User: The target is holo-[acyl-carrier-protein] synthase from Actinomycetes, and the binder is a nanobody.

Target sequence: MLGIDFISVRRIERLCGREWYRRFWFTDAELERLRAMPDPGESCAAAVAMKEAVMKASGRGFRQGVRPTMVTLDWSTSGSPRASLGGRRFAITATHSDGYALAAALDLGGAR

Starting nanobody: QVQLQESGGGTVQPGGSLKLSCSAAPEVFEGFERTGWFRQAPGQEREFVAGIAWDDGSTYYADSVKGRFTISRDNAMNAVYLQMNSVKAEDTAVYYCAATLGSFYSDSASDFVYWGQGTQVTVSS

Computed backbone of the complex, before any changes:
Amino acid sequence: MLGIDFISVRRIERLCGREWYRRFWFTDAELERLRAMPDPGESCAAAVAMKEAVMKASGRGFRQGVRPTMVTLDWSTSGSPRASLGGRRFAITATHSDGYALAAALDLGGAR
Amino acid sequence: QVQLQESGGGTVQPGGSLKLSCSAAPEVFEGFERTGWFRQAPGQEREFVAGIAWDDGSTYYADSVKGRFTISRDNAMNAVYLQMNSVKAEDTAVYYCAATLGSFYSDSASDFVYWGQGTQVTVSS
Repeated sequence: MLGIDFISVRRIERLCGREWYRRFWFTDAELERLRAMPDPGESCAAAVAMKEAVMKASGRGFRQGVRPTMVTLDWSTSGSPRASLGGRRFAITATHSDGYALAAALDLGGAR
Repeated sequence: QVQLQESGGGTVQPGGSLKLSCSAAPEVFEGFERTGWFRQAPGQEREFVAGIAWDDGSTYYADSVKGRFTISRDNAMNAVYLQMNSVKAEDTAVYYCAATLGSFYSDSASDFVYWGQGTQVTVSS
């Protein structure tokens, strides 16, 4: 299905400055990758929005033990962003304007 | 770390009123996308009571408490409240404050990730 998330970049950037918030959303490996990006705060906010969109598209939220660290974002530069959760694949995209970000995730069906 | 603290529990007569409070540190409270109250009677699963959204302040209630209980939020005090009016014997339970960082609507305990320790409400003559 389709999941959409709309966020204030400034609010989520501020929350991303807090360790308890980062650790809820990201693995250590993801946090290391985010710190290496040109704008780590904005990248963190975009990643939160994309993970939210994926969990909404899955239809489960946090039910059945689903947590944001189980959502894998493909940070590839190959042009077709993807995410996965529990063996399902998602097409993802995000854009931002005027201090807000919009993320979308489309469930591509069972990965195998 | 993230801690939620309930207060205000106690004994109340049928038809009476009681107000529960739930608070967290300011830096934690600002991150909650939804807060709510659940309750649990002995031998039963936690059941949803009421919830409130951060973004627009919208509230939602279980049918069993609708019209009698009111959830509210005070951002200056970093607190969420449950005003319980016209209480009944079946309202006797441990009441839990809960919060989530997910923005999706939910009345399921599984969607809430932070929980208080609970406060007892007993409705008795």

What does the site look like?

Expert: Target helices supply hydrophobic L15, W20, Y21, F24, W25 and M55, along with charged R11, R14, E52 and K56. Its loops add F62, R18, R63 and R67. Every structure and binding outcome here is computed, and none is measured. Nanobody numbering is sequential along the chain.

User: Each mutant alters the baseline, the best binder so far. In the first, V28 touches target W20, W54 touches target R11, and F104 lies against target K56, G61 and F62. What is the expected effect of V28->T, W54->R and F104->G?

Expert: They are expected to diminish binding greatly, so the baseline stays. No reliable pose emerges. Glycine removes the whole F104 side chain and may loosen the CDR3 loop, but the three effects cannot be separated.

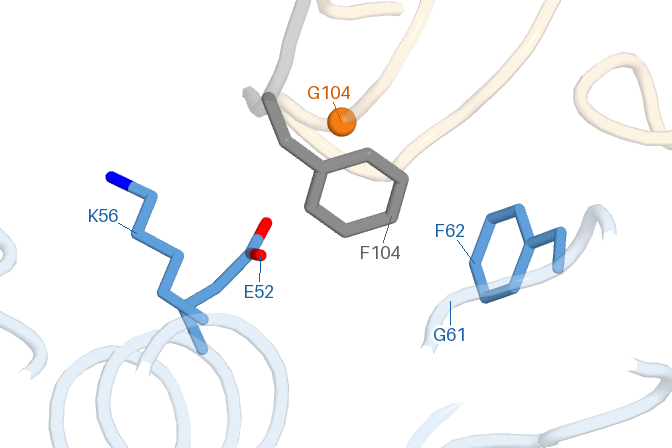
F104->G, with the old side chain gray, the new residue orange, and target E52, K56, G61 and F62 blue. The close-ups each come from a single predicted structure, whose polar contacts are dashed; only those that persist from model to model count as bonds in the text.

User: Binder G31 grazes target R11, L15 and W20, S110 touches target R63, and Y114 touches target W20. Report the expected outcome of G31->D, S110->L and Y114->W.

Expert: Binding is likely impaired relative to the baseline. D31 forms salt bridges with target R14 and R18, L110 keeps target R63, and W114 adds target F24. However, binder E30 loses its bridge to R14, and binder V28 leaves W20. The new contacts may simply displace existing ones.

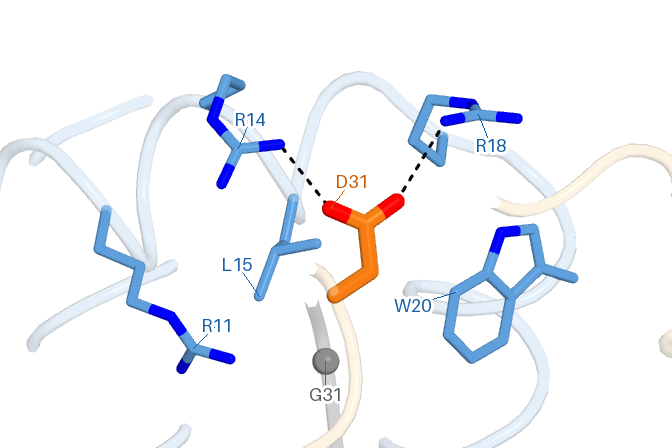
G31->D beside target R11, R14, L15, R18 and W20.

User: Binder E27 touches target R18, G102 skims target E52 and F62, and S103 hydrogen-bonds to target D5, E52 and K56. True or false: E27->R, G102->V and S103->L would cost some binding.

Expert: True, a large loss is predicted, with no dependable pose. Leucine cannot replace serine's side-chain hydrogen bonds, and the new arginine may repel target R18.

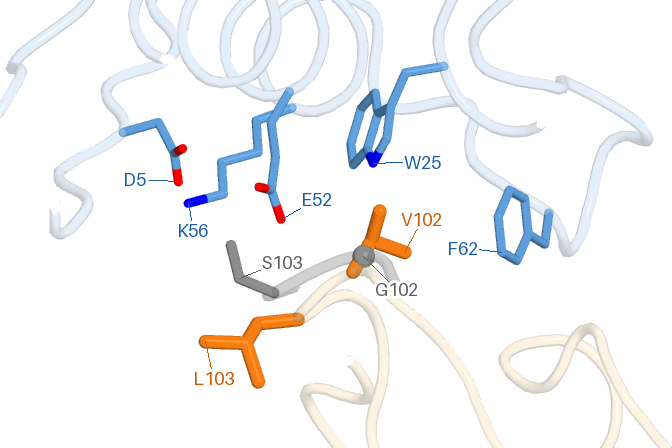
S103->L and G102->V with target D5, W25, E52, K56 and F62.

User: What would you expect from F32->E, S103->D and Y114->F? Binder F32 only brushes target R11, S103 bonds to target D5, E52 and K56, and Y114 rests on target W20.

Expert: Probably much weaker binding, and the model cannot place the binder reliably. Aspartate at 103 would bring a negative charge next to two target acids, a plausible penalty that neutral serine avoids.

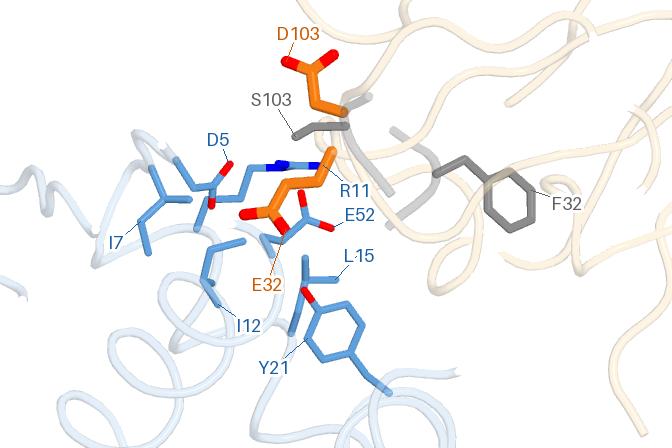
F32->E and S103->D laid onto the baseline pose, near target D5, R11, L15, Y21 and E52.

User: Binder E30 forms salt bridges with target R14 and R18. Binder S110 touches target R63, while binder D111 pairs with that arginine and bonds to the target backbone at F62 and R63. What should E30->M, S110->Q and D111->N do?

Expert: They are expected to diminish binding sharply. The new contacts are uncertain, but removing two acids that face arginines probably sacrifices attraction in two parts of the site.

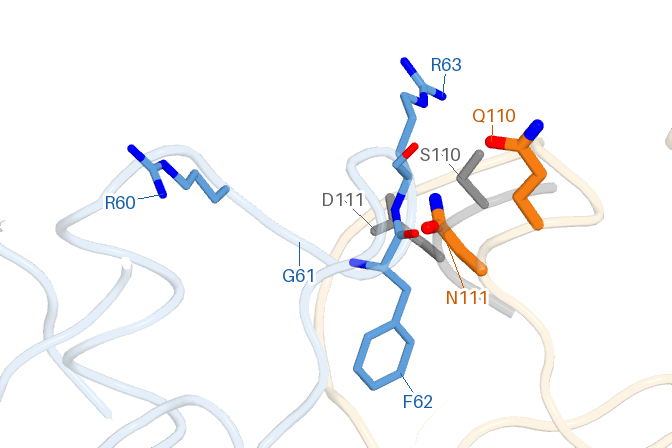
D111->N and S110->Q beside target R60, G61, F62 and R63.

User: Binder V28 meets target W20, L101 nestles against target W20, Y21 and F24, and F104 covers target K56, G61 and F62. How does a mutant with V28->I, L101->K and F104->G compare with the baseline?

Expert: Binding is likely much impaired, and no clear pose forms. Lysine would put a charge in an aromatic patch suited to leucine, while glycine again removes the ring at 104. Either could be costly.

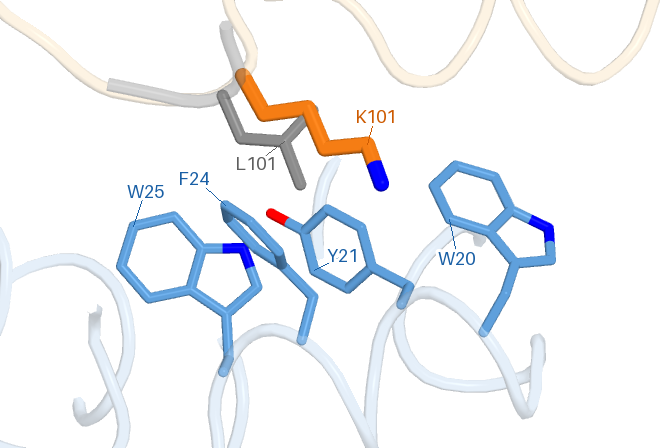
L101->K among target W20, Y21, F24 and W25.

User: Binder T100 grazes target F62, S110 touches target R63, and D111 holds both that arginine and the nearby target backbone. True or false: T100->N, S110->D and D111->E would cost binding.

Expert: True, binding is predicted to fall. N100 rests on target F62, and both acids touch target R63, but E111 loses the salt bridge and the bond to F62's backbone. Binder Y114 also leaves target W20. Glutamate keeps the charge, so its extra length may spoil the geometry.

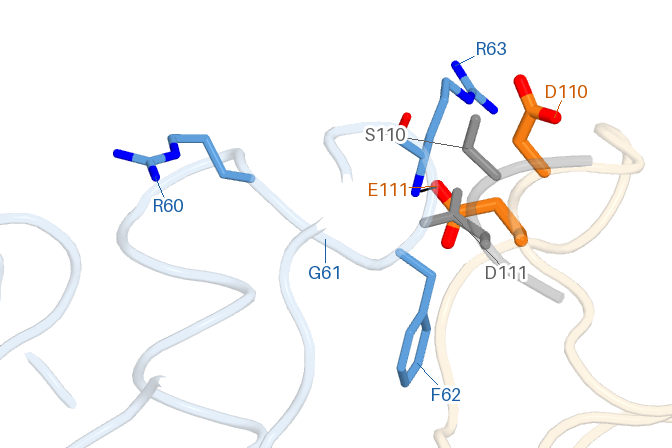
D111->E and S110->D with target R60, G61, F62 and R63.

User: Binder E30 pairs with target R14 and R18, E33 pairs with target R11, and Y114 touches target W20. What would E30->L, E33->M and Y114->G do to binding strength?

Expert: The prediction is a severe weakening, without a trustworthy pose. The CDR1 loop gives up two acids facing the target's arginines, which may matter alongside the lost ring at 114.

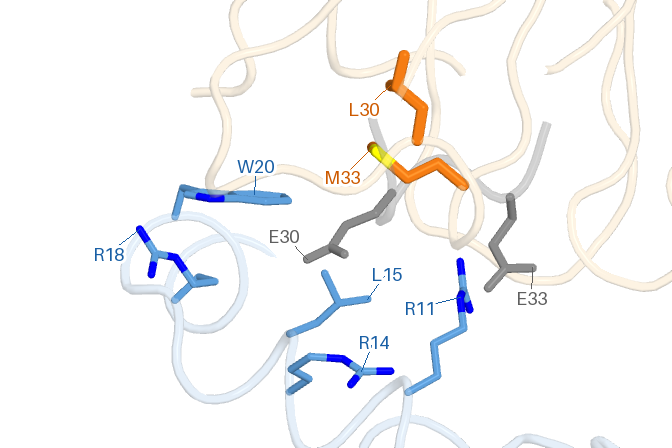
E30->L and E33->M near target R11, R14, L15, R18 and W20.

User: What is the expected effect of E27->F, S103->K and V113->N? Binder E27 contacts target R18, S103 bonds to target D5, E52 and K56, and V113 lies against target F24 and F62.

Expert: They are expected to diminish binding greatly, leaving the pose unresolved. Lysine might seem to suit the two target acids, but it is far longer than serine and would also approach target K56. Fit may matter more than charge here.

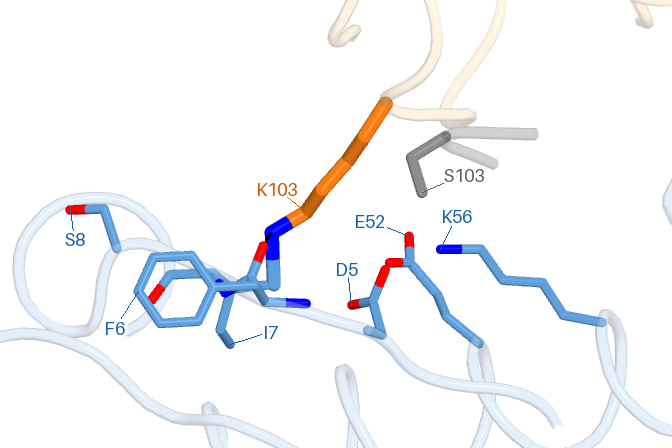
S103->K with target D5, E52 and K56.

User: Binder E33 and W54 both contact target R11, and Y114 contacts target W20. Report the expected outcome of E33->Y, W54->I and Y114->W.

Expert: Binding is likely far poorer than the baseline's. Neither Y33 nor I54 keeps a steady target contact, and binder E30 loses its bridge to target R18. W114 adds target F24 and binder L101 adds target W25, but this apparently cannot offset the looser hold on the arginines.

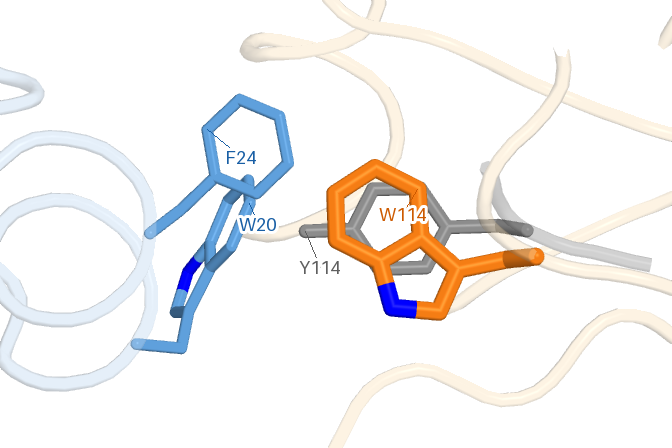
Y114->W beside target W20 and F24.

User: Binder E27 touches target R18, E30 bridges to target R14 and R18, and E33 bridges to target R11. True or false: E27->Q, E30->Q and E33->D would cost binding.

Expert: True, the predicted loss is large, and no reliable complex emerges. The mutations look conservative, yet they remove two charges and shorten a third acid. This suggests that CDR1 needs charge and reach as well as polarity.

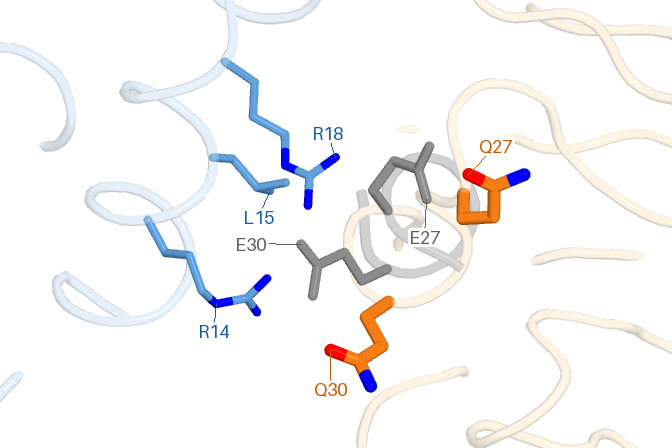
E30->Q and E27->Q with target R14, L15 and R18.

User: Binder V28 touches target W20, S103 bonds to target D5, E52 and K56, and F104 meets target K56, G61 and F62. What would you expect from V28->A, S103->Y and F104->W?

Expert: Probably far weaker binding, with no settled pose in the prediction. Two enlarged neighbors may overcrowd this stretch of CDR3. Every larger residue tried at 103 has fared badly, though always alongside other mutations.

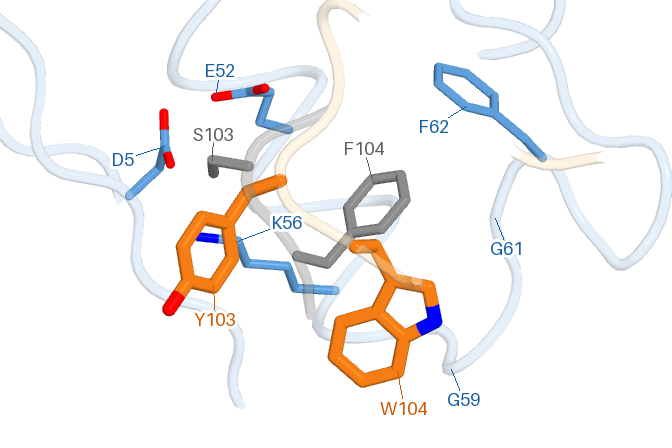
F104->W and S103->Y near target D5, E52, K56, G61 and F62.

User: Binder G31 skims target R11, L15 and W20, T100 skims target F62, and D111 bonds to target F62 and R63. What is the expected effect of G31->N, T100->A and D111->S?

Expert: They are expected to diminish binding steeply, and the binder's placement is uncertain. Serine lacks aspartate's charge and reach, so losing the hold on target R63 is a reasonable explanation.

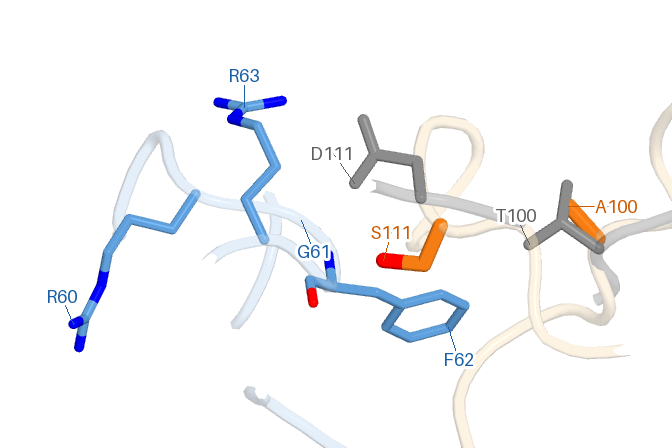
D111->S and T100->A laid onto the baseline pose, beside target R60, G61, F62 and R63.

User: Binder W54 touches target R11, G102 grazes target E52 and F62, and V113 lies against target F24 and F62. Report the expected outcome of W54->R, G102->T and V113->D.

Expert: Binding is likely improved, and this mutant becomes the baseline. T102 settles against target F24, W25 and M55, apparently filling space that glycine leaves empty. D113 keeps target F24 and gains a salt bridge to target R67. These gains may outweigh placing R54 near the like charge of target R11, and losing the contacts of binder E30, F104 and S110 with target R18, F62 and R63, respectively. No single mutation can take the credit.

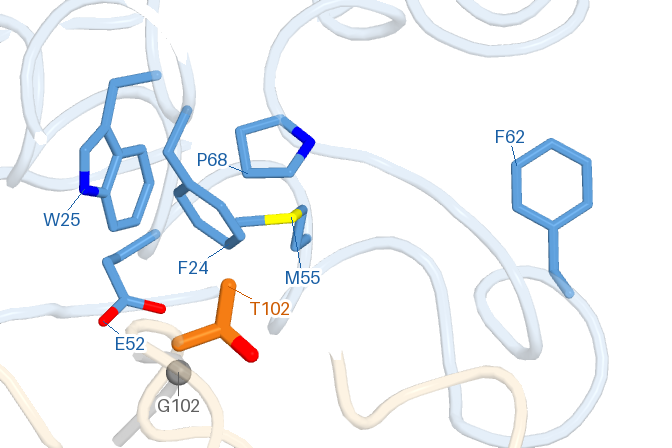
G102->T among target F24, W25, E52, M55, F62 and P68.

User: In this baseline, E33 bridges to target R11 and sits near target E52, S103 bonds to target E52 and K56, and D111 only brushes target R63, Q64 and G65. True or false: E33->D, S103->G and D111->E would cost binding.

Expert: True, predicted binding drops, so the baseline stands. D33 loses the salt bridge but remains near the like charge of target E52. G103 keeps only the backbone bond to that residue, and E111 makes little contact. The shorter acid and missing hydroxyl are plausible causes.

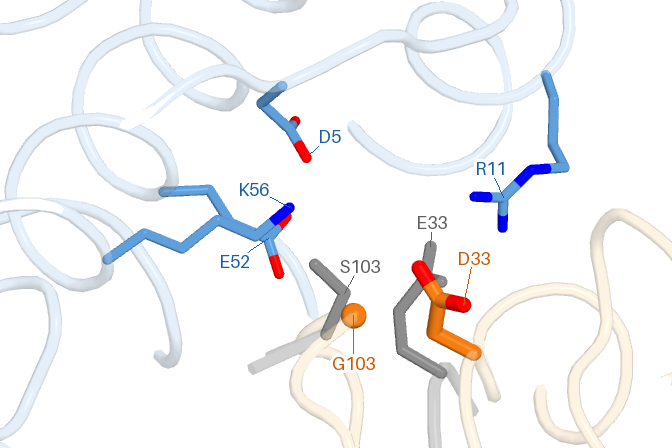
S103->G and E33->D with target D5, R11, E52 and K56.

User: Binder F104 now rests on target M55 and R63, Y105 grazes target R60 and R63, and D107 has no steady partner. What would F104->L, Y105->P and D107->T do to binding?

Expert: They are predicted to strengthen it, and all three join the baseline. L104 touches target M55, K56, G61, F62 and R63. P105 lies against target G61 and F62 and forms a backbone-to-backbone hydrogen bond with target R63. That arginine also gains bonds to binder T100, D111 and D113, although binder S103 loses its bond to target K56. Leucine may fit more closely while proline stiffens the loop. T107 has no steady target contact to explain any contribution.

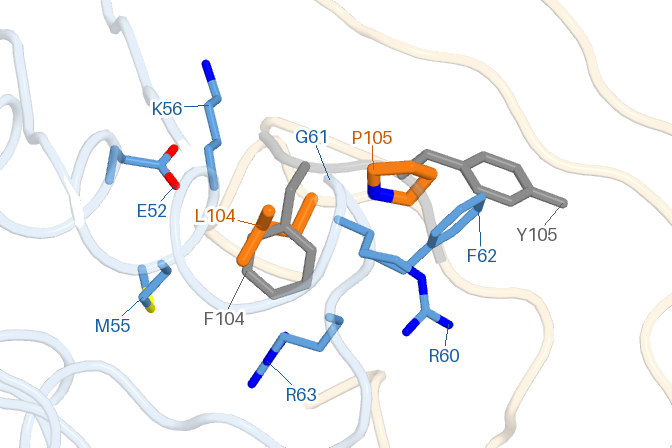
F104->L and Y105->P beside target M55, K56, G61, F62 and R63.

User: Binder V28 touches target W20, G31 skims target R11 and L15, and L101 sits against target W20, Y21 and F24. What is the expected effect of V28->A, G31->A and L101->D?

Expert: They are expected to diminish binding greatly, with no dependable pose. Burying aspartate among aromatic rings would strip away its water without offering a countercharge. Together with the lysine mutant, this suggests that 101 should stay hydrophobic.

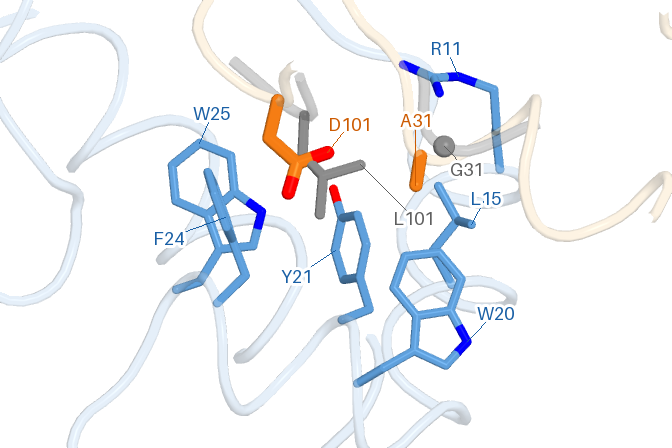
L101->D and G31->A laid onto the baseline pose, near target R11, L15, W20, Y21 and F24.

User: Which design is best overall?

Expert: The one carrying W54->R, G102->T, F104->L, Y105->P, D107->T and V113->D. It is predicted to bind far better than the starting nanobody, and its interface is modelled with confidence.

Final sequence: QVQLQESGGGTVQPGGSLKLSCSAAPEVFEGFERTGWFRQAPGQEREFVAGIARDDGSTYYADSVKGRFTISRDNAMNAVYLQMNSVKAEDTAVYYCAATLTSLPSTSASDFDYWGQGTQVTVSS

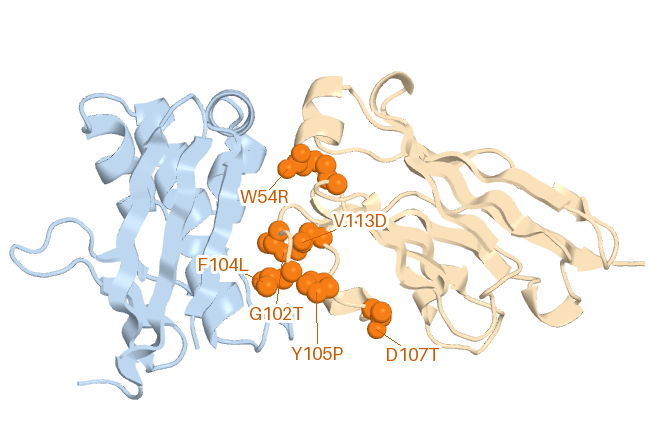
The final complex, with the target pale blue, the binder pale orange and the mutated side chains as orange spheres.

User: What does this target want from a binder?

Expert: The predictions favor a closely fitted CDR3 supported by an acidic CDR1, though the mutations come in groups, so each position's preference is an inference.

In CDR3, they favor hydrophobic L101 against target W20, Y21 and F24, compact T102 against target F24, W25, M55 and P68, and small, polar S103 bonded to target E52. Nonpolar L104 and P105 follow the target loop from G61 to R63. Binder T100 and D111 hydrogen-bond to target R63, and acidic D113 pairs with target R63 and R67.

In CDR1, they favor glutamates at 30 and 33, long enough to reach target R14 and R11, with V28 resting on target W20.

They disfavor charge at binder position 101, larger residues or glycine at 103, glycine at 104, replacing aspartate at 111, and neutralizing the CDR1 acids. Extra contacts are a poor trade in these predictions when the main salt bridges go with little to replace them.